# Mutating a nanobody against ZapA

The target is the cell division protein ZapA from Bacteroidota.

Target sequence: MEETININVSLGGIAIPLKVNVSDEANIRKIVKALDEQLIIYSRKYTGQNLQTLLSMLLIEQAITLSKLQQEHLFVEEELGGRLEQILSLFDTQV

Starting nanobody, numbered sequentially along the chain: QVQLQESGGGLVQPGGSLRLSCAASGTSVSLGTMGWYRQAPGKERELVASILLLGGTDYAESVEGRFTISRDNVKNTLYLQMNSLKPEDTAMYYCRDYFTASWGQGTQVTVSS

Predicted complex (target, then binder):
């Protein structure tokens, strides 16, 4: 069983309780701090927008970033699979 | 593992120009929002320039019109073009990747006559 702790983080002035593994605490705090920094950039760029809109823009960016990363992951899997098949075909000709 | 490595700093006279580079590994400069920060001796680290995922940019008032942030997806490198440099621009400059919450090691820019 992984040891867990309860922490509070803040994003856009909103306190959020999380239950996290002890080994992940520092990284989660680092991630939330970076998200809060991005939110400040959005608030300065898009003055006059309410917090809900700014959080939605941040969410959209995170989703686009995730989609790009997943697309890159699938490309690597396809390349490795193709190279493995090439290697396997060499074994068929050598035996 | 994510690494950000800044370069291009140095000693330059007022009115001069420098281009800072931030080479990324373990992440991509095109994945999300990135930024440049600076820290002068005895001061807090401050945001100088940011580039949003969709190519929008934002600048500190003190550098507006003189600095330009950009990225090259092929070289996986973030840039800061600094023109019309002033002694007030003297600082350690840091690259920031918000998606990975990563900092670079910094590169020193010194502007003096």
């Amino acid at each position: 069983m992984e040891e867990t702790i309860n922490i509070n983080v803040s994003l856009g002035g909103i306190a959020i309780p999380l239950k996290v593994n002890v080994s992940d605490e520092a990284n989660i705090r680092k991630i939330v701090k970076a998200l809060d920094e991005q939110l400040i950039i959005y608030s300065r760029k898009y003055t006059g927008q309410n917090l809900q809109t700014l959080l939605s823009m941040l969410l959209i960016e995170q989703a686009i970033t995730l989609s790009k990363l997943q697309q890159e992951h699938l490309f690597v899997e396809e390349e490795l699979g193709g190279r493995l098949e090439q290697i396997l075909s060499l074994f068929d000709t050598q035996v | 593992q994510v690494q950000l490595q800044e370069s291009g700093g140095g000693l330059v006279q007022p009115g001069g120009s420098l281009r800072l580079s931030c080479a990324a590994s373990g992440t991509s400069v095109s994945l999300g929002t990135m930024g440049w920060y600076r820290q002068a001796p005895g001061k807090e680290r401050e945001l100088v320039a940011s580039i949003l995922l969709l190519g929008g940019t934002d600048y500190a008032e003190s550098v507006e019109g003189r600095f330009t942030i950009s990225r090259d997806n092929v070289k996986n490198t973030l840039y800061l073009q600094m023109n019309s440099l002033k002694p007030e621009d003297t600082a350690m400059y840091y690259c920031r990747d918000y998606f990975t919450a990563s900092w670079g090691q910094g590169t020193q820019v010194t502007v003096s006559s």

All structures and binding outcomes here are computed predictions, not measurements.

## CDR1 and the CDR2 turn

Is T33S expected to increase the nanobody's affinity for ZapA? Yes, an increase is expected, and this trial's design becomes the template, the best so far. Ser33 keeps threonine's hydrogen bonds to the target's Glu61 but drops the one to Gln38. Losing a methyl group may let the loops settle closer: the binder's Leu31 gains a backbone hydrogen bond to the target's Lys68, and Leu54 gains contacts with ZapA's Tyr42 and Met57.

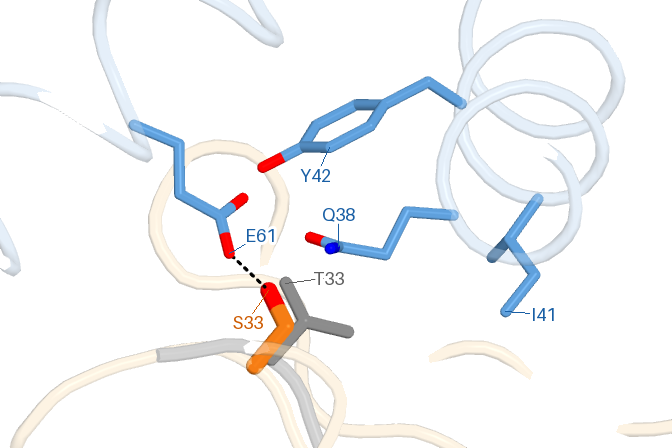
T33S near ZapA's Gln38 and Glu61, with the old side chain gray, the new one orange and target residues blue. Only one of the repeated predictions is pictured each time, with dashes for its possible hydrogen bonds; a bond that most other predictions lack is treated as absent in the text.

Following G55E, how does the binder compare with the template? It is predicted to bind worse. Gly55 makes a backbone hydrogen bond to the target's Lys45; glutamate instead rests against Lys45, Tyr46 and Met57 and hydrogen-bonds to Tyr46. The cost may lie elsewhere, as the binder's Leu54 leaves ZapA's Tyr42 and Ser33 loses its backbone bond to Glu61.

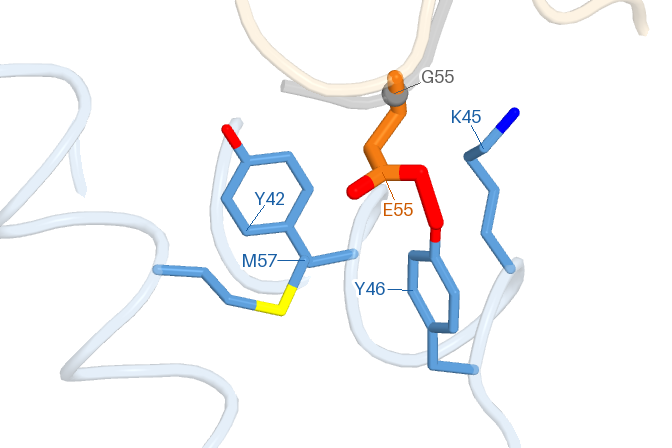
G55E with ZapA's Tyr42, Lys45, Tyr46 and Met57.

Does G55W make the binder stickier? No, it is modelled as about equally sticky, so the template stays. Tryptophan's broad ring lies against the target's Tyr42, Tyr46 and Met57, and the residue hydrogen-bonds to both tyrosines. However, CDR1 loses backbone bonds to ZapA's Lys68 and Glu61, which may cancel the gain.

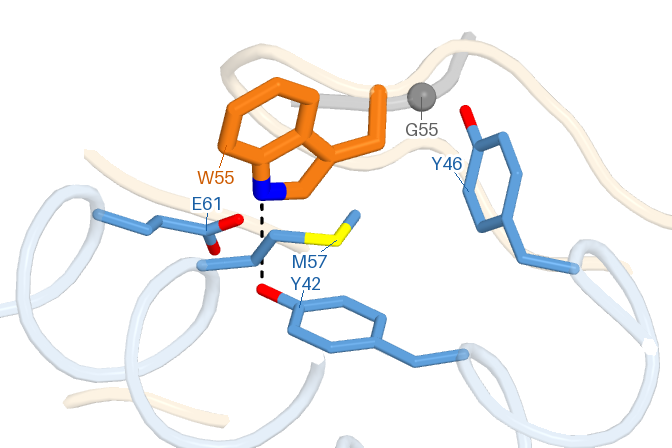
G55W with ZapA's Tyr42, Tyr46, Met57 and Glu61.

## Across the three loops

Is Y98Q expected to raise affinity? No, a large decrease is expected, and no reliable binding arrangement emerges. In CDR3, Tyr98 lies across the target's Glu37, Gln38 and Ile41. Flexible, polar glutamine probably cannot replace a flat ring on this helical surface.

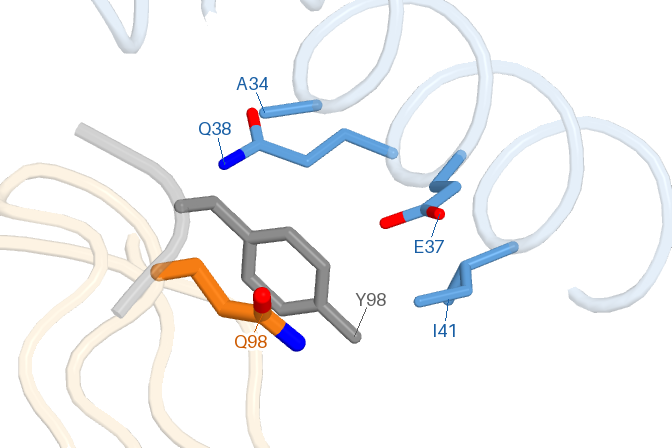
Y98Q with ZapA's Ala34, Glu37, Gln38 and Ile41.

How does the binder fare after L31M, L54R and F99V? Predicted binding is far worse, and its placement becomes uncertain. The template's Leu31 touches the target's Lys68 and Leu69, Phe99 touches Thr65, and Leu54 sits among Tyr42, Met57, Ile60 and Glu61. Arginine may suit that largely hydrophobic patch poorly, but the trial cannot single out any one mutation.

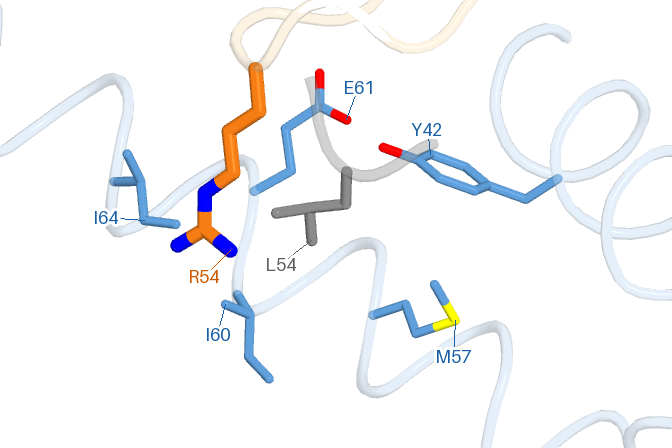
L54R laid onto the template's pose, with ZapA's Tyr42, Met57, Ile60, Glu61 and Ile64.

Do L53W, L54V and Y59H make the binder stickier? No, it is predicted to be much less sticky. Trp53 adds the target's Ile60 to leucine's contacts with Glu61 and Ile64, but the shorter Val54 gives up Leu54's patch and only grazes Tyr46. His59 loses a faint contact with ZapA's Arg44. CDR1 also trades backbone bonds to the target's Thr65 and Lys68 for bonds to Glu72. Lost packing at position 54 is a plausible cause, though not an isolated one.

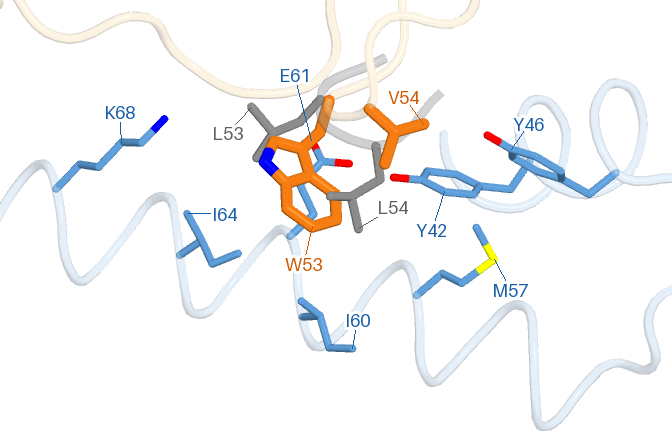
L54V and L53W with ZapA's Tyr42, Tyr46, Met57, Ile60, Glu61 and Ile64.

## CDR2 along ZapA's Ile41 to Tyr46

Is D58E expected to increase affinity? No, a large decrease is expected, with no dependable pose. The binder's Asp58 touches the target's Ile41 and forms a salt bridge with Arg44. Glutamate keeps the charge, so its longer reach may misplace the carboxylate, although the contacts do not explain so large a loss.

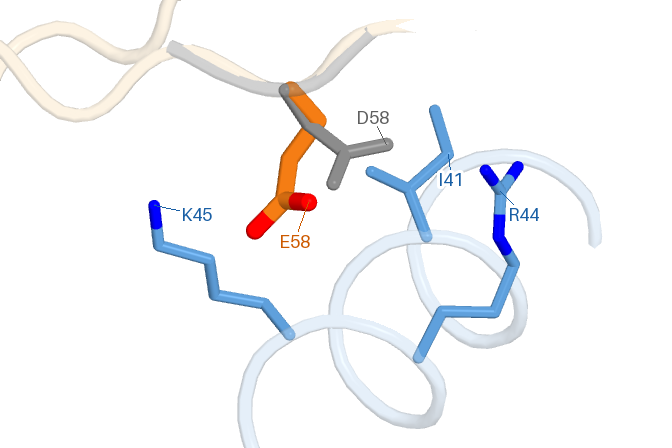
D58E laid onto the template's pose, with ZapA's Ile41, Arg44 and Lys45.

Following L52T, how does the binder compare with the template? It is computed to bind far worse and cannot be placed with confidence. Leu52 nestles against the target's Ile41, Tyr42 and Lys45. Shorter, more polar threonine probably leaves that surface poorly covered.

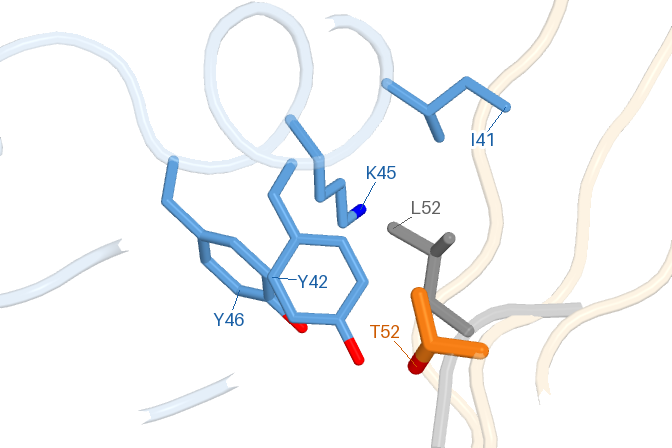
L52T with ZapA's Ile41, Tyr42, Lys45 and Tyr46.

Does G55D make the binder stickier? No, it is modelled as less sticky. Asp55 keeps glycine's backbone bond to the target's Lys45, adds a salt bridge to it and hydrogen-bonds to Tyr46. Yet the binder's Leu52 loses ZapA's Tyr42 and Lys45, and Ser33 its backbone bond to Glu61. As with glutamate, new polar contacts seem not to repay the disturbed packing nearby.

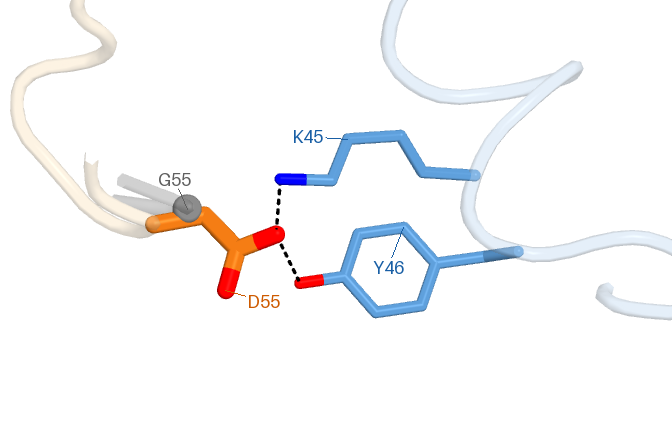
G55D with ZapA's Lys45 and Tyr46.

Are L52M, G55W and D58Y together expected to increase affinity? Yes, an increase is expected, and all three enter the template. Met52 retains the target's Ile41 and Tyr42 while releasing Lys45. Trp55 covers Tyr42, Tyr46 and Met57, and Tyr58 exchanges the salt bridge for packing against Ile41, Arg44 and Lys45. The binder's Leu53 and Leu54 gain backbone bonds to ZapA's Glu61, while CDR1 loses some of its own. Since G55W alone changed little, the gain seems to need one or both companions, perhaps to form a continuous nonpolar face.

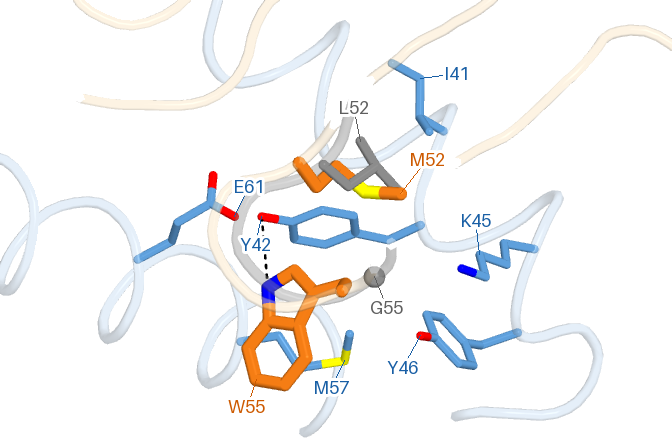
G55W and L52M with ZapA's Ile41, Tyr42, Lys45, Tyr46 and Met57.

Following T57E, how does the binder compare with the template? It is predicted to bind comparably, and the mutation is not kept. Threonine and glutamate both hydrogen-bond to the target's Lys45 through the backbone, which probably makes the side chain less important. No salt bridge appears.

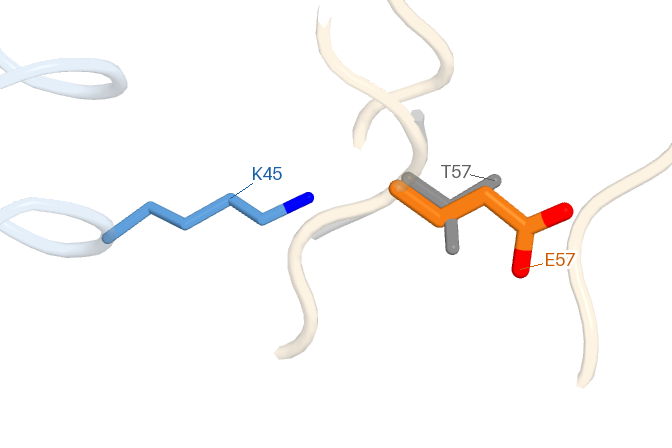
T57E with ZapA's Lys45.

## CDR1, CDR3 and their neighbors

Do L31Y, S33H and M52K make the binder stickier? No, it is predicted to be far less sticky, with no trustworthy pose. The template's Leu31 lies against the target's Thr65, Lys68 and Leu69, Ser33 bonds to Glu61, and Met52 covers Ile41 and Tyr42. Histidine may crowd its site, and lysine brings charge to a hydrophobic one, but the effects cannot be separated.

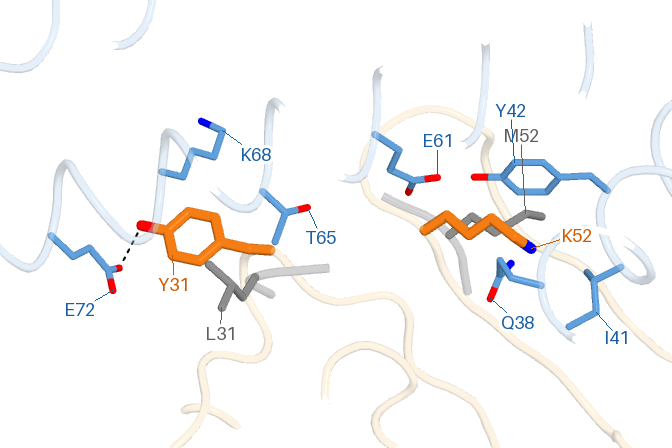
L31Y and M52K with ZapA's Ile41, Tyr42, Thr65 and Lys68.

Are M52F, W55G and F99L expected to raise affinity? No, a large decrease is expected, and the binder's position is unresolved. Glycine removes the ring covering the target's Tyr42, Tyr46 and Met57, rigid phenylalanine replaces methionine beside Ile41, and leucine shrinks the side chain facing Thr65 and Leu69. Earlier templates manage with Gly55, so that reversal need not be the cause.

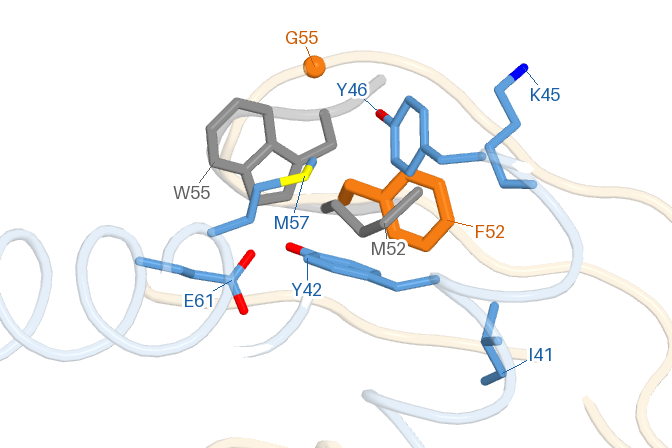
M52F and W55G with ZapA's Ile41, Tyr42, Tyr46 and Met57.

After S30D, L31F and Y98F, how does the binder compare? Predicted binding is comparable, so the template is unchanged. Asp30 and Phe31 preserve the backbone bonds to the target's Lys68 and Thr65, and Phe31 still touches Lys68 and Leu69 while reaching Glu72. Phe98 covers ZapA's Glu37, Gln38 and Ile41 as tyrosine does, suggesting that the ring matters more than the hydroxyl.

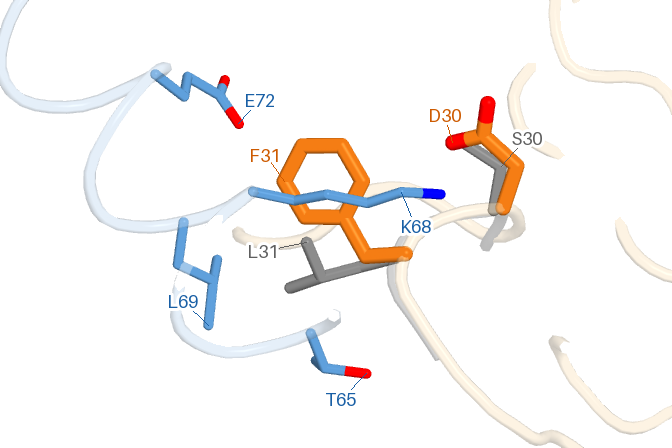
L31F and S30D with ZapA's Thr65, Lys68, Leu69 and Glu72.

Does Y98D make the binder stickier? No, it is computed to be less sticky. Asp98 touches only the target's Gln38, losing Glu37 and Ile41, and its charge may also repel Glu37. Together with the glutamine and phenylalanine variants, this points to a preference for an aromatic ring.

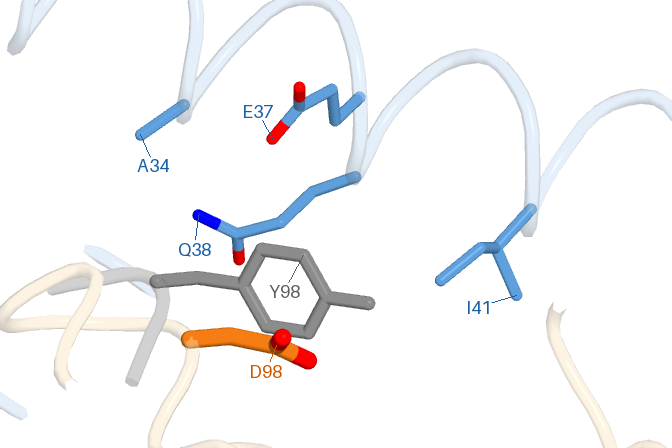
Y98D with ZapA's Ala34, Glu37, Gln38 and Ile41.

Is T100W expected to increase affinity? Yes, an increase is expected, and the mutation joins the template. The binder's Thr100 has no lasting contact with the target, whereas tryptophan reaches ZapA's Leu69. Covering that hydrophobic side chain apparently outweighs the loss of a backbone bond from the binder's Leu54 to the target's Glu61.

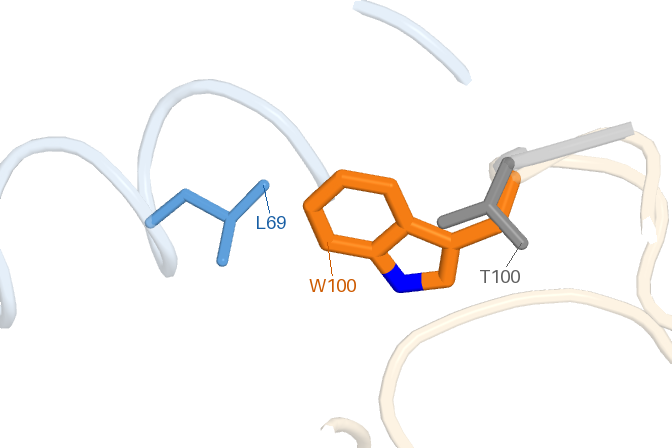
T100W with ZapA's Leu69.

Following S33K, how does the binder compare with the template? It is predicted to bind far worse, and serine stays. Lysine replaces the hydrogen bond to the target's Glu61 with a salt bridge and also bonds to Gln38, while the binder's Trp55 loses its hydrogen bond to ZapA's Tyr42. These contacts hardly explain the size of the drop; a long, charged side chain may be costly to bury where serine outperforms even threonine.

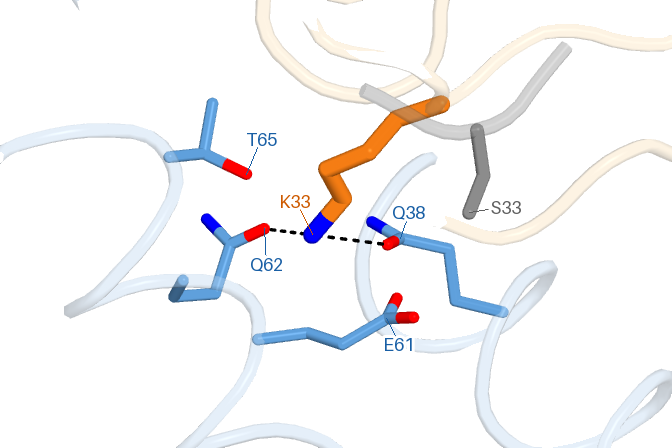
S33K with ZapA's Gln38, Glu61, Gln62 and Thr65.

## What ZapA wants from a binder

The best design carries T33S, L52M, G55W, D58Y and T100W. It is predicted to bind far better than the starting nanobody, with a confidently modelled interface.

Final sequence: QVQLQESGGGLVQPGGSLRLSCAASGTSVSLGSMGWYRQAPGKERELVASIMLLWGTYYAESVEGRFTISRDNVKNTLYLQMNSLKPEDTAMYYCRDYFWASWGQGTQVTVSS

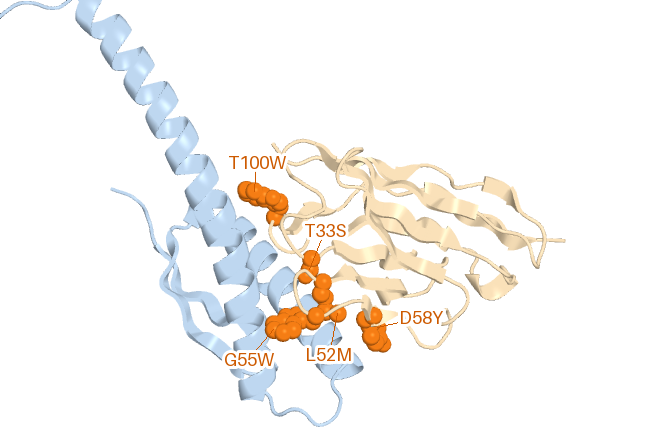
The final complex, with ZapA pale blue, the binder pale orange and side chains that differ from the start as orange spheres.

The predictions favor broad hydrophobic and aromatic coverage. In CDR2, the binder's Met52, Trp55 and Tyr58 work as a set over the target's Ile41 to Tyr46, while Leu53 and Leu54 meet Glu61 and Ile64. CDR3 does best with an aromatic ring at 98 against ZapA's Glu37, Gln38 and Ile41, and with Trp100 joining Phe99 and CDR1's Leu31 around the target's Leu69.

Among polar contacts, the predictions favor a small serine at binder position 33 facing the target's Glu61. The binder's Arg96, never varied, pairs with ZapA's Glu37. Positions 30 and 57 bond through their backbones and appear more tolerant.

The changes to avoid, by these predictions, are lysine at 33, threonine at 52, acids at 55, glutamate at 58 and nonaromatic polar residues at 98. A new salt bridge is no sign of improvement by itself: those formed by Asp55 and Lys33 both accompany weaker predicted binding.